Side-chain swaps in an antibody Fv designed against CutA

The target was the divalent-cation tolerance protein CutA from Alphaproteobacteria: MSDIAIVHATFASSEEAETIGRRMVEERIAACVNLLGPCTSIYRWQGKVETATEHRALFKTTPQLARELADQIAALHGYDLPVIEIWPAAAGDAVAGWIDDSTR

The starting binder was an antibody Fv: VH: EVQLVQSGAEVKKPGSSVKVSCKASGGTFSLSEVSWVRQAPGQGLEWMGGIIPILDIINYAQKFQGRVTITADESTSTAYMELSSLRSEDTAVYYCARFPKGPNHPDITSWGQGTLVTVSS VL: NFMLTQPHSVSESPGKTVTISCTRSSGSIRGNPVYWYQQRPGSAPTTVIYRNSIRPSGVPDRFSGSIDSSSNSASLTISGLKTEDEADYYCQSYDSSVDRVVFGGGTKLTVL

This is the structural model for those sequences.
Amino acid sequence: MSDIAIVHATFASSEEAETIGRRMVEERIAACVNLLGPCTSIYRWQGKVETATEHRALFKTTPQLARELADQIAALHGYDLPVIEIWPAAAGDAVAGWIDDSTR
Amino acid sequence: EVQLVQSGAEVKKPGSSVKVSCKASGGTFSLSEVSWVRQAPGQGLEWMGGIIPILDIINYAQKFQGRVTITADESTSTAYMELSSLRSEDTAVYYCARFPKGPNHPDITSWGQGTLVTVSS
Amino acid sequence: NFMLTQPHSVSESPGKTVTISCTRSSGSIRGNPVYWYQQRPGSAPTTVIYRNSIRPSGVPDRFSGSIDSSSNSASLTISGLKTEDEADYYCQSYDSSVDRVVFGGGTKLTVL
């Protein structure tokens, strides 16, 4: 098992998620992206609990690139305060090697 | 707060094209969608399409696909809508607007003042 | 893709209360926040309710918005009707699956 990083983000639309996801793979900042589709978000806004539909993506990259990946997603994101999370993870050595080979 | 200022009214002949501009001030032009909405006399609001400038994500309503072109110039914070092959039914007020999307986007919709396009022979 | 359906017209007397409905055809009304616009003749629309129930600064407190999951609808309620409230009213939401702004058909409010 070798260390990898997962970056999770939510987006206002599926097209935004796909477009940003594709750019991060093309730029080799992520090895791949999984577009997980819609979720129901429940959150507090101006003292009220609200509900909205968001669209999720999971990016897989190296621990060394995780922060840069998160920063670049944020720079392209339409939200004022995008929620972008880094999850440390482990993968089999062959998978981690592929992730390393597919990124900068 | 975003302010949207549109180009002036136009009178056009059938078969020609019109290009309406929408200049934004305040806010983050490149990251937020600029939409175009039209309203024919006595009719409701009809979404035509929109653009997210930094991503070059452009969506058109099915009714206008093939006749409408939406573009943006980030350096001038200006969006454009061009409608071709004009017909008398295209006589309408054309608005630009910035609609909030999703939970973490501010706030209140910004509307331009509207641009009357009259198509007459 | 979903549609928002509003009554074509409503009317009521000054001082009374009117409710304008906005019913979503598929998916939950809670799927994205609902906005309400007032439009007087010759003017651009203005926001009277945003994010289901919040009034912008300057909008009288007799305007209120709500949503109801059981009927899959949003409502704009105007109490203490004044003749100045006579206008067209539109609900609006966002369809994130196809990246589209969705308007209701509009409701003409007449104050008799």
């Amino acid at each position: 098992m070798s260390d990898i990083a997962i970056v999770h983000a939510t987006f206002a639309s599926s097209e935004e998620a796909e477009t940003i996801g594709r750019r991060m793979v093309e730029e080799r900042i992520a090895a791949c992206v999984n577009l997980l589709g819609p979720c129901t978000s429940i959150y507090r806004w101006q003292g009220k609990v609200e509900t909205a539909t968001e669209h999720r993506a999971l990016f897989k990259t190296t621990p060394q690139l995780a922060r840069e990946l998160a920063d670049q997603i944020a720079a392209l994101h339409g939200y004022d305060l995008p929620v972008i999370e880094i999850w440390p993870a482990a993968a089999g050595d062959a998978v981690a090697g592929w992730i390393d080979d597919s990124t900068r | 707060e975003v302010q949207l200022v549109q180009s002036g009214a136009e009178v056009k002949k059938p078969g020609s094209s019109v290009k309406v501009s929408c200049k934004a001030s305040g806010g983050t032009f490149s990251l937020s969608e600029v939409s175009w909405v039209r309203q024919a006399p006595g009719q409701g609001l009809e979404w035509m399409g929109g653009i997210i400038p930094i991503l070059d994500i452009i969506n058109y309503a099915q009714k206008f696909q093939g006749r409408v072109t939406i573009t943006a110039d980030e350096s001038t914070s200006t969006a454009y809508m061009e409608l071709s092959s004009l017909r008398s039914e295209d006589t309408a007020v054309y608005y630009c607007a910035r609609f909030p999307k999703g939970p973490n986007h501010p706030d209140i919709t910004s509307w331009g003042q509207g641009t009357l396009v009259t198509v007459s022979s | 893709n979903f549609m928002l359906t509003q009554p074509h017209s409503v009317s009521e007397s000054p001082g009374k209360t009117v409710t304008i409905s906005c019913t979503r055809s598929s998916g939950s009304i809670r799927g994205n926040p609902v906005y309400w616009y007032q439009q007087r003749p010759g003017s651009a629309p203005t926001t009277v309710i945003y994010r289901n129930s919040i009034r912008p600064s300057g909008v009288p407190d007799r305007f209120s918005g709500s949503i109801d999951s059981s009927s899959n609808s949003a409502s704009l309620t105007i109490s203490g009707l004044k003749t100045e409230d006579e206008a067209d009213y539109y609900c609006q939401s966002y369809d994130s699956s196809v990246d589209r702004v969705v308007f209701g058909g509009g409701t003409k409010l007449t104050v008799l």

The site on CutA combined helical residues, including E15, T19, I20 and L76, with strand residues, including Y43, W45 and T53, and a loop running from H77 to L81. Binder residues are prefixed HC (heavy chain) or LC (light chain), and unprefixed residues belong to the target. Numbering is sequential along each chain and follows no antibody scheme. Nothing was measured experimentally; all structures and binding effects were computational predictions. Each mutant was made from, and compared with, the best design so far, termed the parent sequence.

(1) With HC D107F in place in CDR-H3, the binder was predicted to underperform the parent sequence, here the starting design. The swap exchanged a small acidic side chain for an aromatic ring. Neither version could be placed reliably on the target, so no contacts were available to explain the decline. The aspartate was retained.

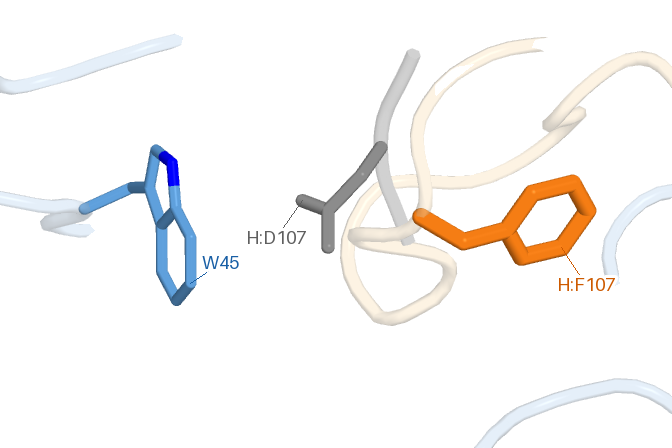
HC D107F beside target W45, with the old side chain in gray, the new one in orange and the target in blue. These views use one predicted model apiece and draw its polar contacts as dashes; a bond that most other predictions lack is treated as absent in the text.

(2) Predicted affinity increased following HC H105K in CDR-H3. Whereas the parent sequence had no dependable binding geometry, the mutant was modelled with its lysine in a salt bridge to D80. Lysine is longer than histidine and more consistently charged at neutral pH, which probably suited this acidic loop residue. The swap was carried forward.

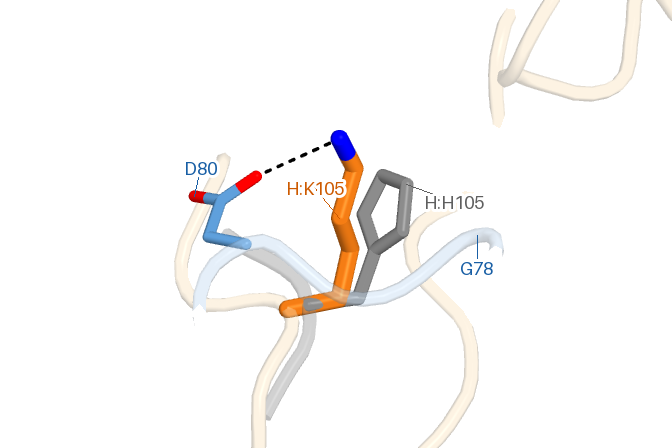
HC H105K with target G78 and D80.

(3) Once HC K101F was made in CDR-H3, the modelled interaction was severely undermined. The lysine had only grazed A12 and Y79, yet with phenylalanine the binder could no longer be positioned with confidence. Such light contacts did not explain so large a loss, although an effect on the loop's shape or charge was possible. The swap was discarded.

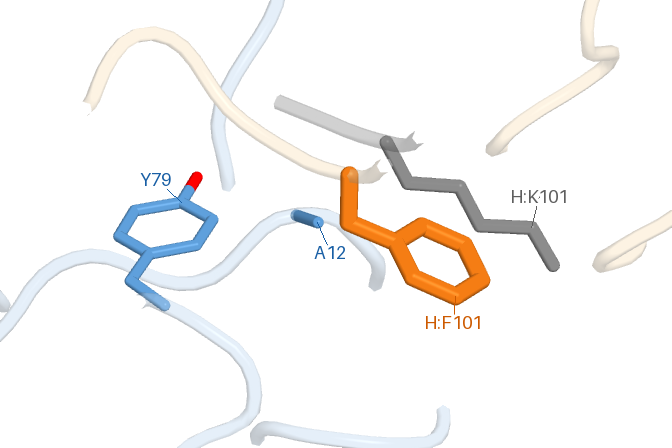
HC K101F with target A12 and Y79.

(4) With HC L31K in CDR-H1 and HC N104Y in CDR-H3, the binder was predicted to outperform the parent sequence by a wide margin. HC L31 had rested against L76, whereas the lysine hydrogen-bonded to the backbone of A74 and A75, near a helix end where carbonyls can accept a cationic donor. HC Y104 kept the asparagine's contact with Y79 and its main-chain hydrogen bond with D80, but traded a bond to the L81 backbone for packing against Y43, W45, L81 and V83. This largely nonpolar patch appeared well suited to an aromatic ring. LC S96 also gained a main-chain bond with S14. Both swaps were carried forward, and their separate contributions remained unknown.

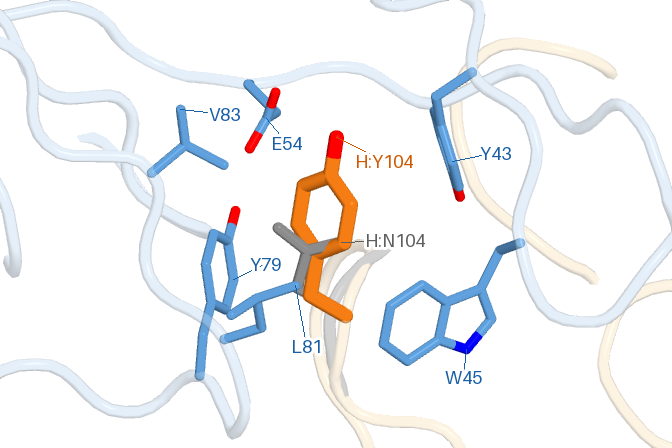
HC N104Y with target Y43, W45, E54, Y79, L81 and V83.

(5) Computed affinity following LC G31I in CDR-L1 was maintained at about the level of the parent sequence. Glycine had hydrogen-bonded to T53 through its backbone, and isoleucine did the same, which probably explained why the added side chain mattered little. A bond from the HC I54 backbone to R23 disappeared without evident cost. The glycine was kept.

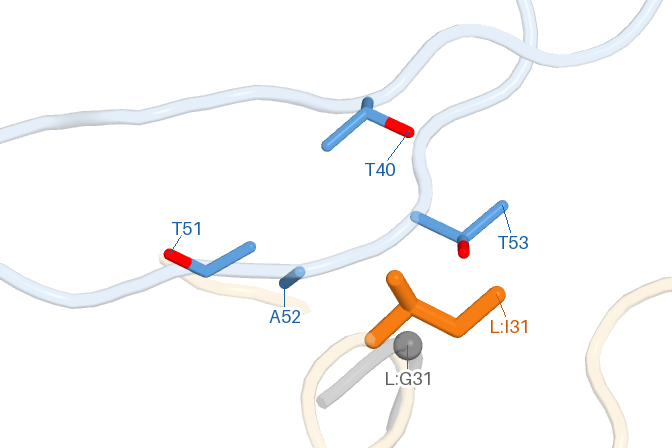
LC G31I with target T40, T51, A52 and T53.

(6) Once HC P106R was made in CDR-H3, the predicted interaction was strengthened. Arginine lay against W45 and D80, as proline had, and added a hydrogen bond from its backbone to D80, while the backbone of HC K105 gained one to W45. Proline lacks an amide hydrogen, so restoring that donor may have helped. A positive charge near D80 was also plausibly useful, although no salt bridge from the arginine was seen. This mutant became the parent sequence.

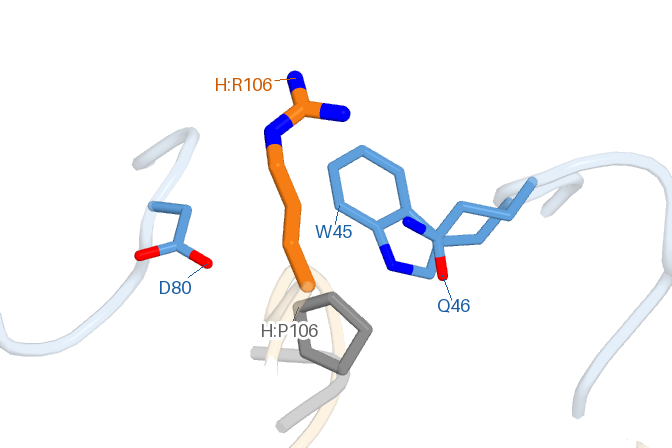
HC P106R with target W45, Q46 and D80.

(7) With HC I57P in CDR-H2 and HC K101L in CDR-H3, the binder was computed to underperform the parent sequence. HC I57 had packed against E15 and T19, but proline merely brushed E15. Leucine at HC 101 kept the lysine's marginal contact with A12 and Y79, and the LC S97 backbone lost its bond to S14. Reduced packing on the helix was a plausible cause, but neither swap was tested alone. Both were dropped.

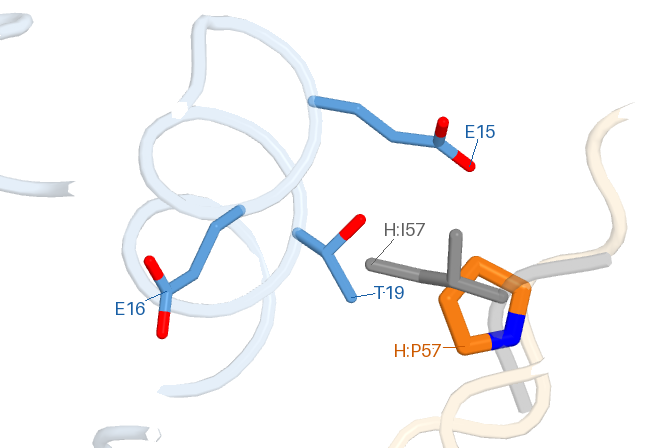
HC I57P with target E15, E16 and T19.

(8) Predicted affinity was essentially unchanged following LC G31T. Threonine preserved the backbone hydrogen bonding to T53, and its hydroxyl found no new partner. Together with the isoleucine mutant, this suggested that the position accepted a β-branched side chain, polar or nonpolar, without profiting from it. The parent sequence stood.

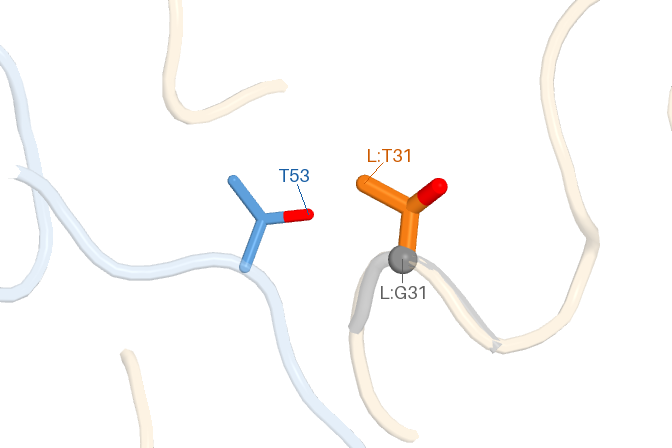
LC G31T with target T53.

(9) Once HC P103F in CDR-H3 and LC G31R were made together, the modelled interaction was greatly weakened. HC P103 had fitted against Y43, A52, E54 and Y79; phenylalanine lost the contact with Y79, and HC R106 no longer packed against D80. LC R31 kept the backbone bonding to T53. A new hydrogen bond from LC S53 to K48 and new packing of LC S96 on S13 evidently did not compensate. The lost contacts pointed to a disturbed CDR-H3, but this mutant alone could not separate the swaps, and neither was kept.

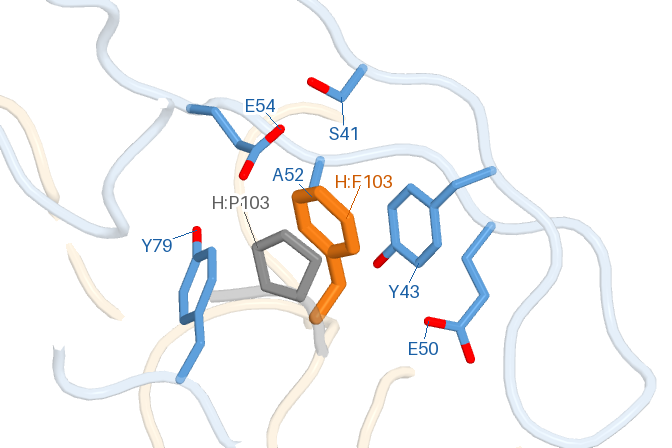
HC P103F with target S41, Y43, E50, A52, E54 and Y79.

(10) With HC I54Y in place in CDR-H2, the binder was predicted roughly to match the parent sequence. Tyrosine retained the isoleucine's packing on L76 and hydrogen-bonded to that residue's backbone, while its own backbone bonded to R23. These additions brought no clear benefit, perhaps because they only replaced bonds to water. The isoleucine stayed.

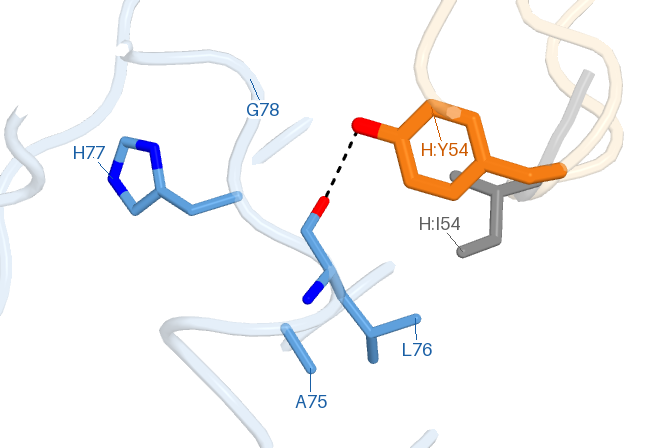
HC I54Y with target A75, L76, H77 and G78.

(11) Computed affinity decreased relative to the parent sequence following HC L55H in CDR-H2. Leucine had sat against T19, I20 and L76, a mostly nonpolar helical surface. Histidine touched the same residues and added a hydrogen bond to the L76 backbone, so the contacts alone did not explain the decline. A flat, polar ring may have been costlier to bury there than an aliphatic chain. The swap was rejected.

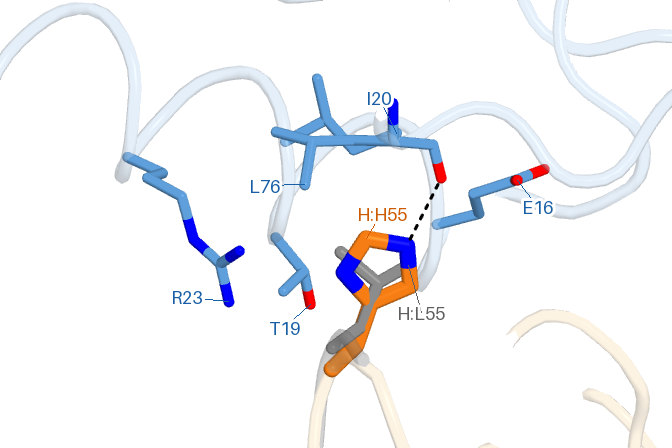
HC L55H with target E16, T19, I20, R23 and L76.

(12) Once HC L55D was made, the predicted interaction was undermined. Aspartate still touched I20, but it lost T19 and L76 and brought a negative charge close to E16. Its new backbone bond to R23 and the added packing of HC I57 on E16 did not offset these changes. Both replacements at HC 55 were thus consistent with a preference for a nonpolar side chain, and leucine was retained.

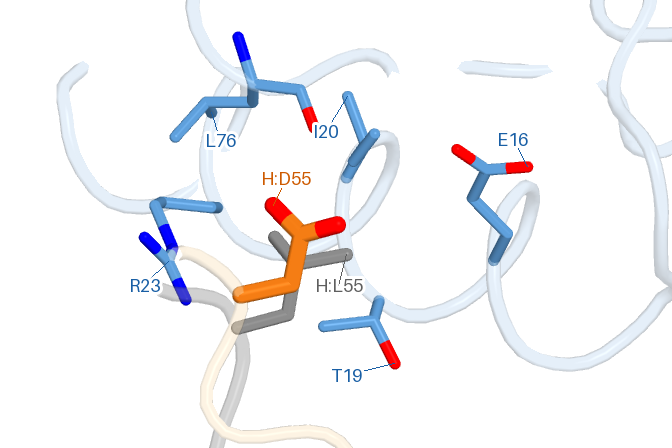
HC L55D with target E16, T19, I20, R23 and L76.

(13) With HC P103F alone, the binder was predicted to underperform the parent sequence. Phenylalanine exchanged contact with A52 for W45 and formed a main-chain bond with D80. However, HC Y104 lost its own main-chain bond with D80 and its packing on Y43, and HC K105 lost its bond to W45. Proline therefore seemed to hold the loop in a shape that served its neighbours, and it was kept. The decline was smaller than in mutant 9, suggesting that LC G31R had added a penalty in that pairing.

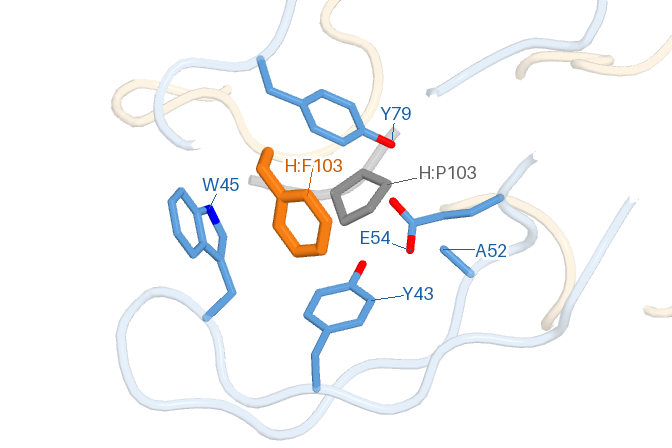
HC P103F with target Y43, W45, A52, E54 and Y79.

(14) Modelled affinity decreased following HC R106Y in CDR-H3 and LC S96Y in CDR-L3. HC Y106 preserved the arginine's contacts with W45 and D80 and also reached Q46, but carried no positive charge. LC S96 had made a main-chain bond with S14 and a hydrogen bond to target H55, which tyrosine gave up for packing on A12. The HC L55 backbone gained a bond to R23. The lost polar contacts, the lost charge or both could have been responsible, and neither swap was adopted.

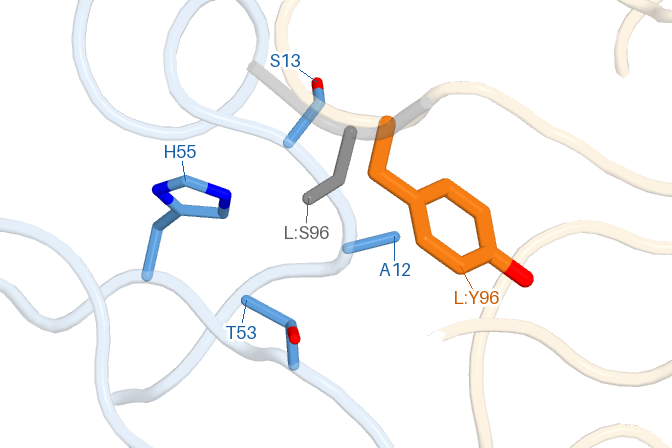
LC S96Y with target A12, S13, T53 and H55.

(15) Once LC D99S was made in CDR-L3, the computed interaction was preserved much as in the parent sequence. Aspartate had lain near the similarly charged E15, whereas serine hydrogen-bonded to it. The exchange looked chemically favorable, but solvent may already have screened the repulsion, leaving little to gain. The swap was not carried forward.

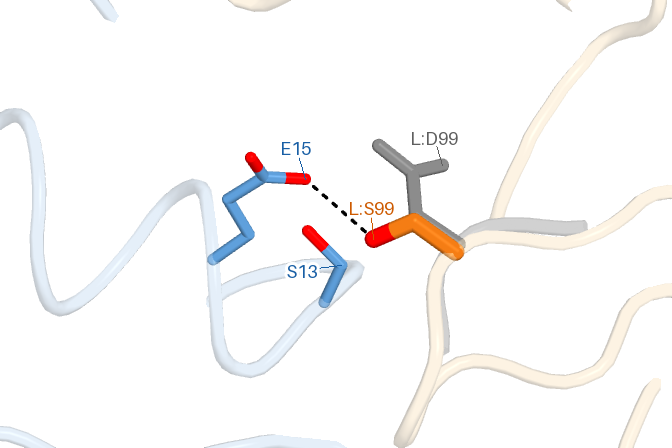
LC D99S with target S13 and E15.

(16) With LC I54E in place in CDR-L2, the binder was predicted to perform about as well as the parent sequence. Glutamate kept the isoleucine's packing against K48 and added a salt bridge to it. The cost of desolvating and ordering these flexible, charged side chains may have cancelled their attraction. The parent sequence was left unchanged.

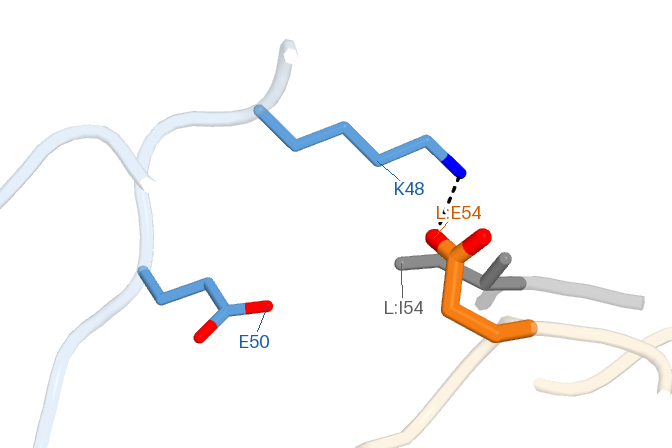
LC I54E with target K48 and E50.

The best design overall was mutant 6, which carried HC L31K, HC N104Y, HC H105K and HC P106R. It was predicted to bind far better than the starting design, and its interface was modelled with confidence.

Its sequence was: VH: EVQLVQSGAEVKKPGSSVKVSCKASGGTFSKSEVSWVRQAPGQGLEWMGGIIPILDIINYAQKFQGRVTITADESTSTAYMELSSLRSEDTAVYYCARFPKGPYKRDITSWGQGTLVTVSS VL: NFMLTQPHSVSESPGKTVTISCTRSSGSIRGNPVYWYQQRPGSAPTTVIYRNSIRPSGVPDRFSGSIDSSSNSASLTISGLKTEDEADYYCQSYDSSVDRVVFGGGTKLTVL

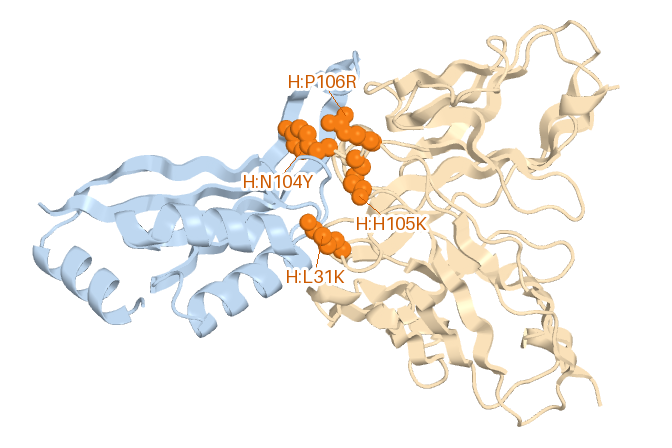
The whole final complex, with the target in pale blue, the binder in pale orange and the side chains that differ from the start as orange spheres.

Taken together, the predictions favored an interface centred on CDR-H3, facing the target's aromatic residues Y43, W45 and Y79 and the acidic D80. The preferred loop had proline at HC 103, lysine at HC 105 to pair with D80, and arginine at HC 106 with its backbone free to hydrogen-bond. Tyrosine at HC 104, on the aromatic patch, and lysine at HC 31, bonded to the backbone of A74, A75 and H77, were favored as a pair. Around this core, the best model used aliphatic side chains at HC 55 and HC 57 against the helical surface and a small polar serine at LC 96, although the evidence for the latter two came only from double swaps.

The predictions disfavored polar or acidic residues at HC 55 and phenylalanine at HC 101 or HC 103, as well as at HC 107 in the starting design. They were largely indifferent to isoleucine or threonine at LC 31, where arginine remained suspect, and gave no clear reward for extra hydrogen bonds or a salt bridge at HC 54, LC 54 or LC 99. What they favored was a binder that kept its nonpolar packing, preserved the shape of CDR-H3 and presented positive charge to D80.